The target is a DUF3143 domain-containing protein from Synechococcales, and the sequence used here may represent a single domain of it. Its binding site consists mostly of loops, with contributions from helices and strands.

Target sequence: MRALETWLADLGAVRSDQDACLWQWSQPLWSAQIRLDQEDLQVIWLQDGATSQRSFPYGLSRLDIEAAMRAGP

Starting minibinder, 73 residues: MKEISDEKAVKIIGEAVRKFLRTVGKPVRSSDPEFEYFLEVFVVYLRSKGYKVDEKQVARVKERLVKKFGIIN

The predicted pose of the binder on its target:
């Protein structure tokens, strides 16, 4: 099993059947779409009908990216 | 499934490698976990675009990137 896919699965994200770069990530207070792009990991949060987006360059530590993702929009 | 040459793969990833190195901001070793995760994402990205990429090609491309961008073995 690949370390990247394990990390996303451990967060509770589910990979899209149609696009291996696209993951759905649901939390109690918001939902999110995680996309693996060429240069960064993109997260689009949906909370109460509003969307917000952040991009995390891959050179950032995985722990810092995870903490920012869990903090929510 | 379509094939991609080593040269084309290196060209495509090269802009992302420059951004990755700038973000890290210090010398990078080829064995560093963040570089290994970056390469995993890139392989998933190419496969999501329909390219057939095997482990031998990944190793060759990694070696070229290490030499081209001054990554430490």
């Amino acid at each position: 099993m690949r370390a990247l896919e394990t990390w996303l699965a451990d967060l509770g994200a589910v990979r899209s059947d149609q696009d291996a770069c696209l993951w759905q990530w649901s939390q109690p207070l918001w939902s999110a779409q995680i996309r693996l792009d060429q240069e960064d990991l993109q997260v689009i949060w949906l909370q109460d009908g509003a969307t917000s987006q952040r991009s995390f360059p891959y050179g950032l530590s995985r722990l810092d990216i995870e903490a920012a993702m869990r903090a929510g929009p | 499934m379509k094939e991609i040459s080593d040269e084309k793969a290196v060209k495509i990833i090269g802009e992302a490698v420059r951004k990755f190195l700038r973000t890290v901001g210090k010398p990078v070793r080829s064995s560093d976990p963040e570089f290994e995760y970056f390469l995993e994402v890139f392989v998933v990205y190419l496969r999501s675009k329909g390219y057939k990429v095997d482990e031998k090609q990944v190793a060759r491309v990694k070696e070229r990137l290490v030499k081209k961008f001054g990554i430490i073995n």

Binder helix 1 lies against target Q38 to D40 and P57 to L60. Helix 2 shares target Q38 and Y58 and also reaches A3, L4, A20 and R62. All structures and binding effects described here are computed, and none has been measured. Each trial alters the template, meaning the best design so far, and is compared with it. Changes always refer to binder residues.

## Trial 1: positions 20 and 41

F20->Y + V41->F comes out behind in the prediction. In the template, F20 on helix 1 rests against target Y58 and G59, while V41 on helix 2 meets target L4 and Y58. The variant cannot be placed reliably. An added hydroxyl or a bulky ring may fit poorly around target Y58, but the two effects cannot be separated.

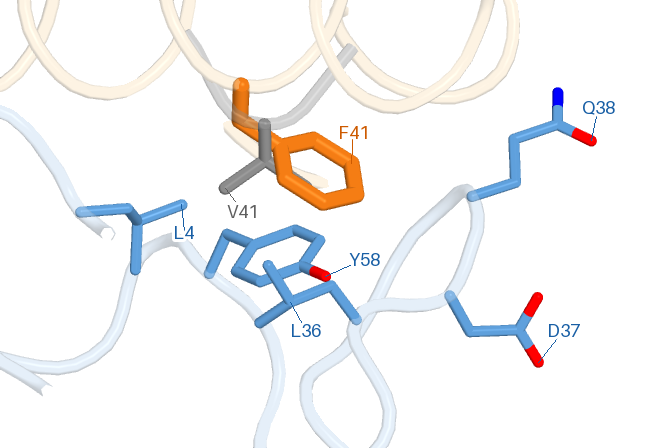
V41->F near target L4, L36, Q38 and Y58, with the old side chain in gray, the new one in orange and target residues in blue. Dashes in these pictures mark polar contacts in a single prediction; the text goes by what most predictions agree on, which may be fewer bonds.

## Trial 2: positions 23 and 40

T23->I + E40->Q is predicted to be severely damaging. Binder T23, on helix 1, sits against target P57, G59 and L60, and E40, on helix 2, hydrogen-bonds to the backbone of target L4. No dependable complex emerges. Isoleucine might crowd the loop, or neutral glutamine might be a weaker partner for the backbone.

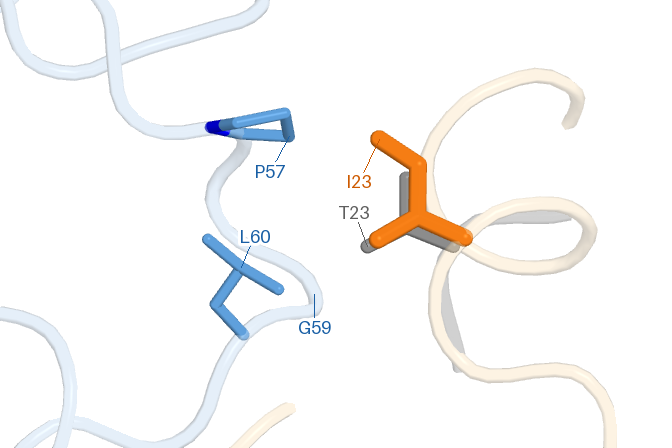
T23->I beside target P57, G59 and L60, with the variant overlaid on the template's pose.

## Trial 3: positions 23 and 43

T23->H + V43->Y gives a much poorer predicted binder. V43, on helix 2, has no lasting contact with the target, so suspicion falls more naturally on placing a histidine ring against the loop at target G59. This remains an inference, since the changes come together and the variant's position is uncertain.

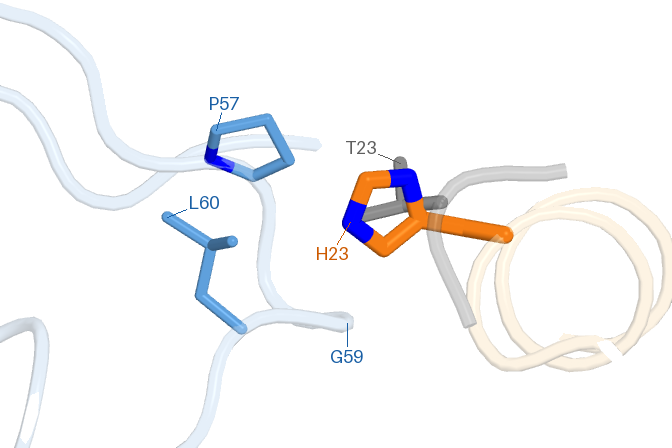
T23->H with target P57, G59 and L60.

## Trial 4: positions 37 and 44

Y37->D + V44->F is computed to be unfavorable. Both sit on helix 2, where Y37 covers target A3, L4 and R62 and hydrogen-bonds to R62, and V44 touches target A20. The new contacts are unresolved. Aspartate could in principle pair with arginine but gives up the ring's surface, and phenylalanine needs more room than valine.

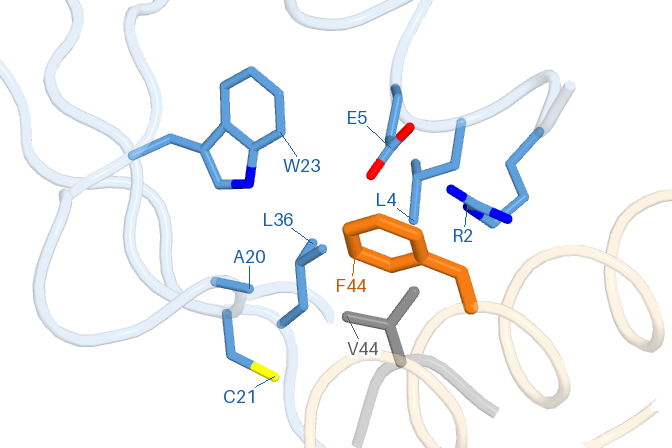
V44->F among target residues including L4, A20, C21 and W23.

## Trial 5: position 23

T23->V is predicted to be tolerated, with no real gain or loss. Valine keeps the contacts with target P57, G59 and L60, although binder K19 slips away from P57. Threonine and valine have nearly the same shape, suggesting that fit matters more here than the hydroxyl. The template keeps T23.

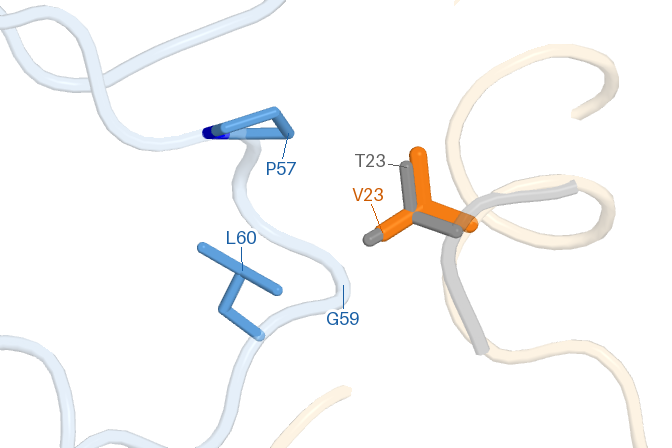
T23->V against target P57, G59 and L60.

## Trial 6: positions 24 and 40

V24->Y + E40->K is predicted to diminish binding sharply. V24, on helix 1, lies against target G59, where tyrosine may be too large. A lysine side chain also cannot accept a hydrogen bond from the backbone of target L4, as glutamate can. With no trustworthy model of the complex, either explanation is possible.

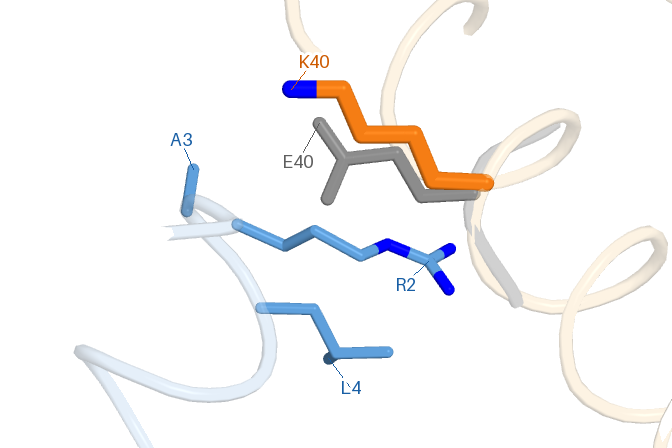
E40->K near target R2, A3 and L4, with the variant superimposed on the template's pose.

## Trial 7: positions 20 and 45

With F20->I + Y45->F, the design is a poorer predicted binder. One change replaces the flat ring against target Y58 and G59 with a branched side chain. The other removes a hydroxyl from the helix 2 residue touching target Q38. The binding arrangement is uncertain, and this trial alone cannot assign the loss.

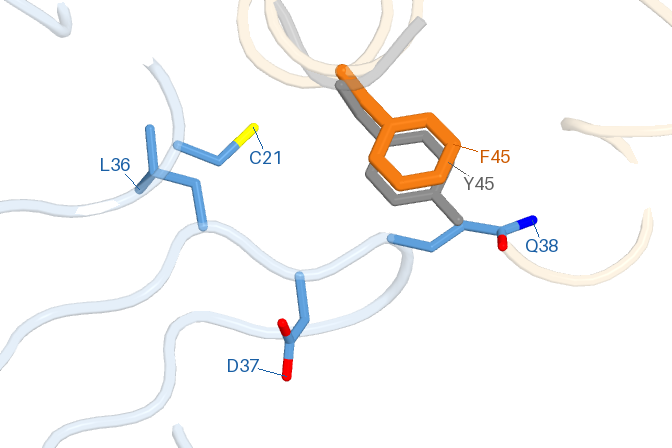
Y45->F with target C21, L36, D37 and Q38.

## Trial 8: positions 16 and 20

A16->K + F20->Q falls far behind in the prediction. A16, on helix 1, touches target E39, so lysine might offer a charge pair, yet no reliable complex is found. The long side chain may not fit, or polar glutamine may be a poor substitute for the ring against target Y58.

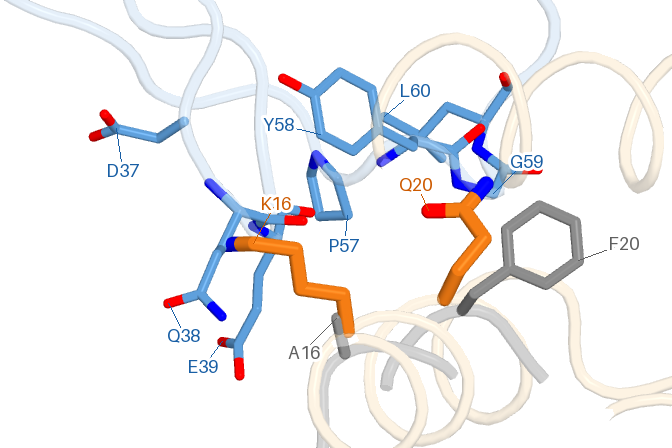
A16->K + F20->Q laid onto the template's pose, near target Q38, E39, Y58 and G59.

## Trial 9: positions 24 and 38

V24->Q + F38->W is computed to be strongly unfavorable. The original residues meet the same target loop, V24 at G59 and F38, from helix 2, at Y58. Added polarity or a larger ring could disturb this packing, though the variant's placement is too doubtful to tell.

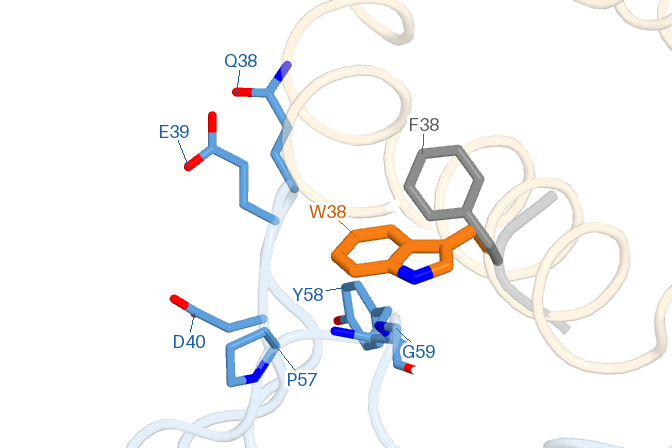
F38->W overlaid on the template's pose, with target Q38 to D40 and P57 to G59.

## Trial 10: position 19

K19->I is predicted to be highly damaging. In the template this helix 1 lysine forms salt bridges with target E39 and D40 and lies along E39 and P57. Isoleucine has neither its charge nor its reach, and the variant finds no convincing position. This single change marks K19 as important, probably because it pairs with the acidic patch.

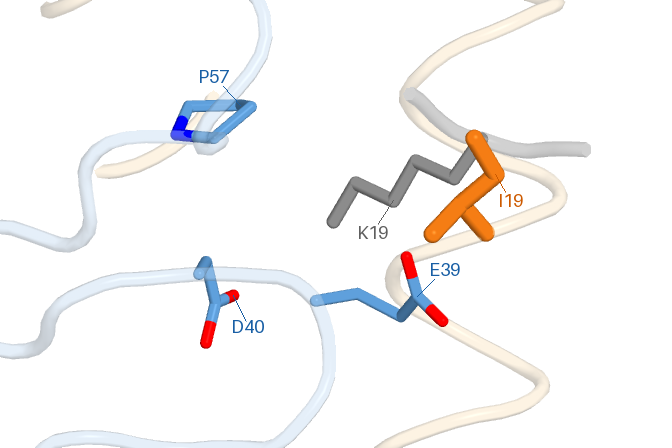
K19->I beside target E39, D40 and P57.

## Trial 11: positions 41 and 45

V41->I + Y45->F comes out level in the prediction and is not carried forward. I41 retains the contacts with target L4 and Y58, while F45 touches target D37 as well as Q38. Position 41 seems to accept a little extra bulk. The hydroxyl at 45 looks dispensable, which makes F20->I the likelier problem in trial 7.

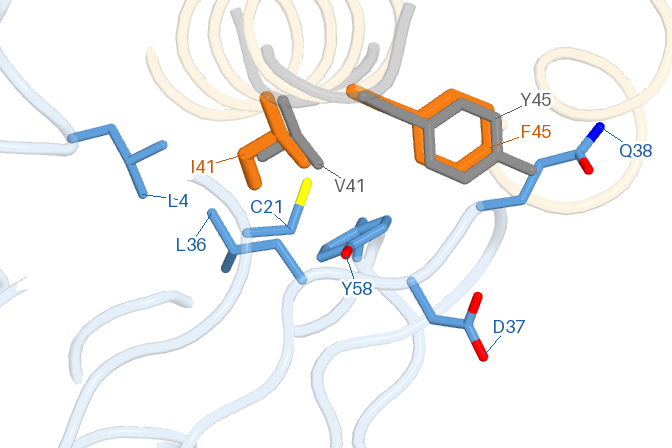
V41->I + Y45->F with target L4, D37, Q38 and Y58.

## Trial 12: positions 41 and 43

V41->W + V43->D yields a far poorer predicted binder. Tryptophan may overfill the space by target L4 and Y58, consistent with the loss involving phenylalanine and the tolerance of isoleucine. However, aspartate at 43 could also destabilize helix 2, and there is no credible bound structure to settle the matter.

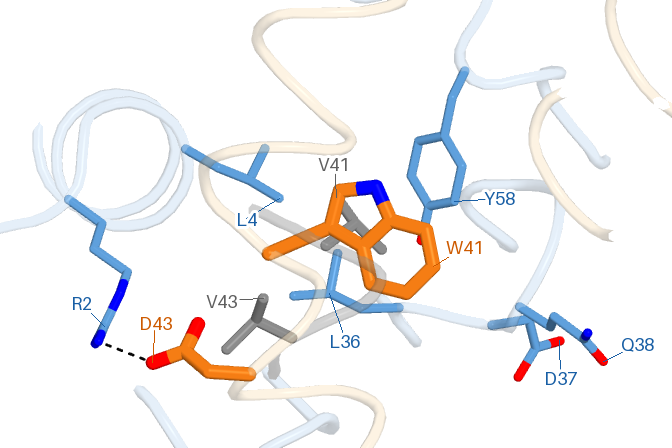
V41->W + V43->D near target R2, L4, L36 and Y58.

## Trial 13: positions 15 and 37

E15->K + Y37->F is predicted to boost binding greatly, and the variant becomes the template. F37 gives up the hydrogen bond to target R62 and the contact with A3, but stays against L4 and R62 and gains W7 and Y58. Losing the hydroxyl may let the ring settle into this largely nonpolar patch. Residue 15, on helix 1, only grazes target E39 before and after, although its charge reversal could contribute.

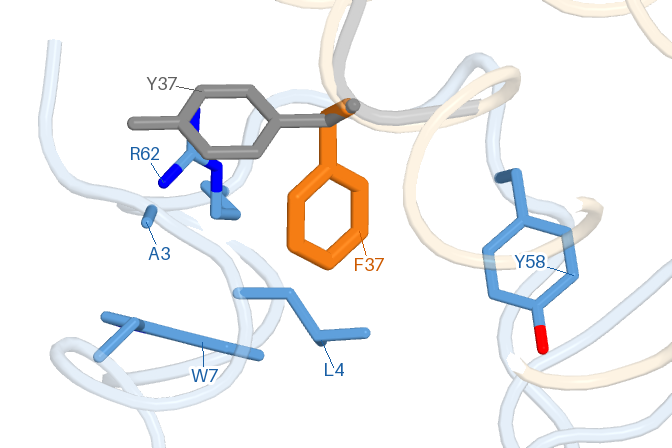
Y37->F among target A3, L4, W7, Y58 and R62.

## Trial 14: positions 37 and 44

F37->R + V44->F is predicted to diminish binding greatly. Arginine would bring a positive charge to target L4, W7 and Y58, beside the already positive R62. V44, which touches target L4 and A20 in this template, again grows into a ring. The complex is not reliably modelled, and neither trial containing V44->F isolates its effect.

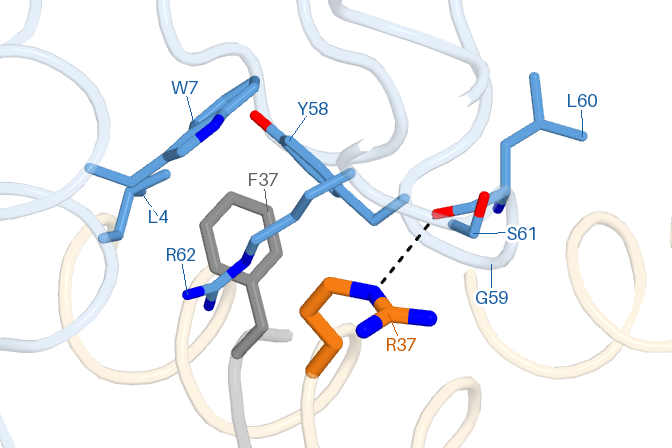
F37->R with target residues including L4, W7, Y58 and R62.

## Trial 15: position 36

E36->N is computed to be favorable and joins the template. Neither residue at this helix 2 position keeps a contact with the target. Elsewhere, binder E34 gains a salt bridge to target R62 and binder V41 reaches target L36, while binder R47 approaches the like-charged target R2. The benefit appears indirect, perhaps through a small shift of the helix or its reduced negative charge.

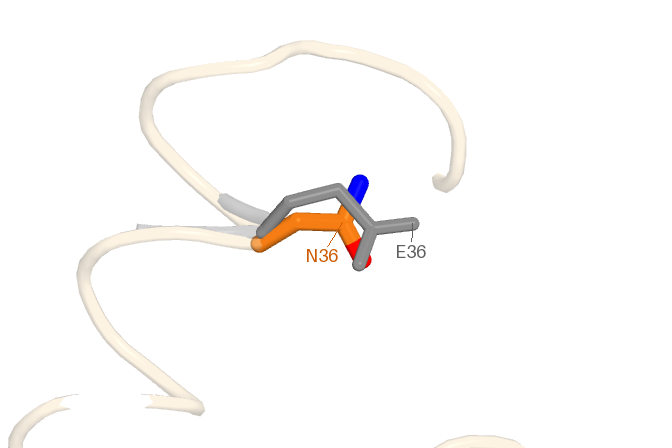
E36->N, with no target residue near enough to be drawn.

## Trial 16: position 20

F20->G comes out far behind in the prediction. Glycine loses target Y58 and only brushes G59. Binder K19, T23 and F37 also lose contact with target P57, G59 and Y58 respectively, and gains at target A3, Q38 and E39 do not compensate. The ring seems to organize packing along this loop, and glycine may also weaken helix 1.

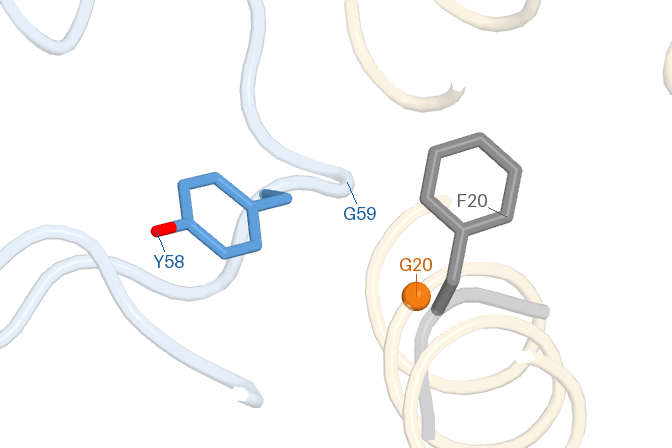
F20->G beside target Y58 and G59.

## Trial 17: positions 41 and 42

V41->I + F42->Q is predicted to be advantageous, and both changes are kept. Where F42 on helix 2 simply leans on target Q38, glutamine hydrogen-bonds to its backbone and side chain. I41 holds target L4 and Y58 but loses L36. Nearby contacts shift too: binder I12 gains a backbone hydrogen bond to Q38, while binder Y45 loses its own bond to that residue. The Q42 bonds are a plausible cause, though neither change is tested alone.

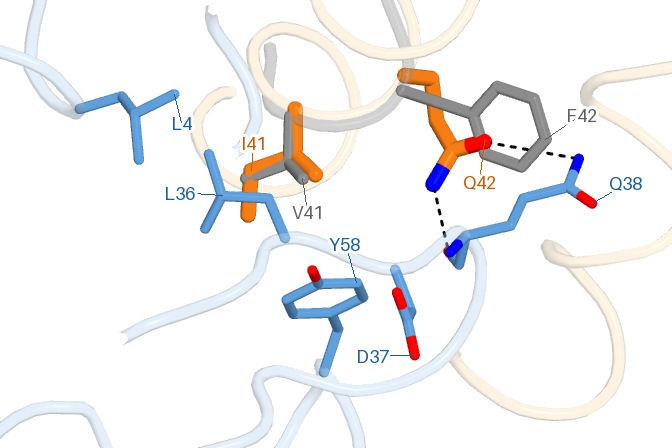
V41->I + F42->Q with target L4, L36, Q38 and Y58.

## Trial 18: positions 23 and 42

T23->V + Q42->N is computed to be neutral, so the template stands. N42 keeps the hydrogen bonds to the backbone and side chain of target Q38 and nestles against it. V23 holds target P57, G59 and L60 but loses Y58, and binder K19 again leaves P57. Either amide appears to serve at position 42.

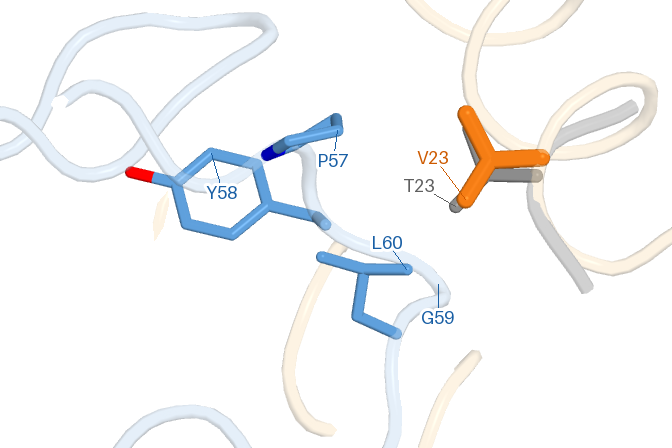
T23->V along target P57, Y58, G59 and L60.

## Trial 19: positions 13 and 37

I13->T + F37->L comes out ahead in the prediction and is carried forward. L37 meets the same target residues as F37 (A3, L4, W7 and R62), and residue 13 on helix 1 still only skims target Q38. Binder E34 and Y45 gain packing against target R62 and D37 respectively, while binder Q42 keeps only its bond to the Q38 backbone. These contacts do not clearly explain the gain, but position 37 evidently need not be aromatic.

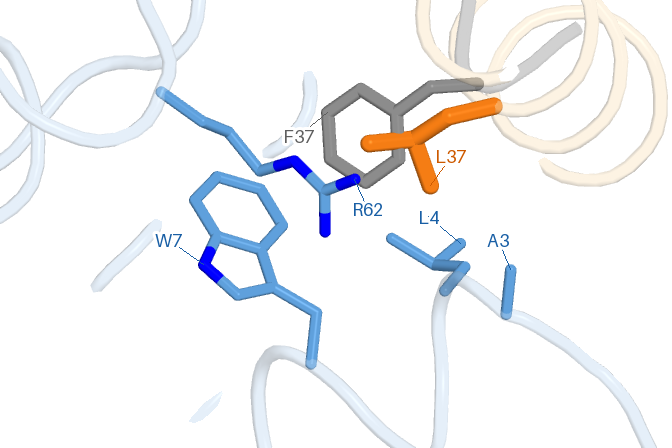
F37->L with target A3, L4, W7 and R62.

## The resulting design

The best design overall is that of trial 19, a far better predicted binder than the start, with a confidently modelled interface. It carries I13->T + E15->K + E36->N + Y37->L + V41->I + F42->Q.

Final sequence: MKEISDEKAVKITGKAVRKFLRTVGKPVRSSDPEFNLFLEIQVVYLRSKGYKVDEKQVARVKERLVKKFGIIN

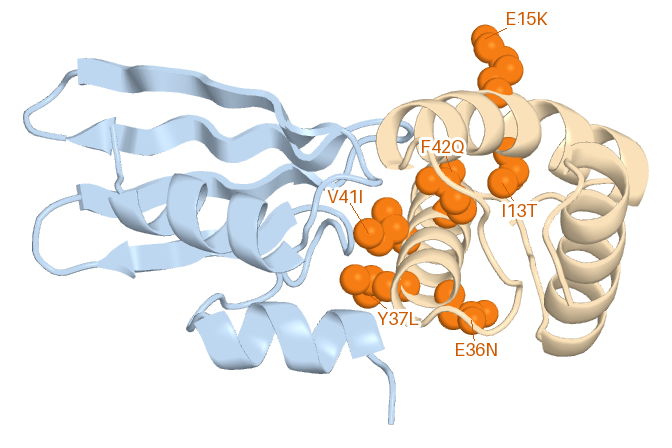
The whole final complex, with the target in pale blue, the binder in pale orange and side chains that differ from the start as orange spheres.

## What the target wants

The predictions favor a nonpolar center over target L4, W7, Y58 and G59. On the binder, this means phenylalanine at 20, leucine or phenylalanine at 37, valine or isoleucine at 41, and a compact threonine or valine at 23. V24, F38 and V44 complete the packing, although they are only varied alongside other changes.

Around this center, the predictions favor matched polar groups: binder K19 against target E39 and D40, binder E40 at the backbone of target A3 and L4, binder E34 beside target R62, and glutamine or asparagine at 42 for target Q38. Asparagine is preferred to glutamate at binder position 36, despite making no direct contact.

The clearest things to avoid are losing the lysine at 19 or the ring at 20. Paired changes also argue, less firmly, against charge at 37, aromatic bulk at 41 or 44, larger side chains at 23, 24 or 38, and replacing E40.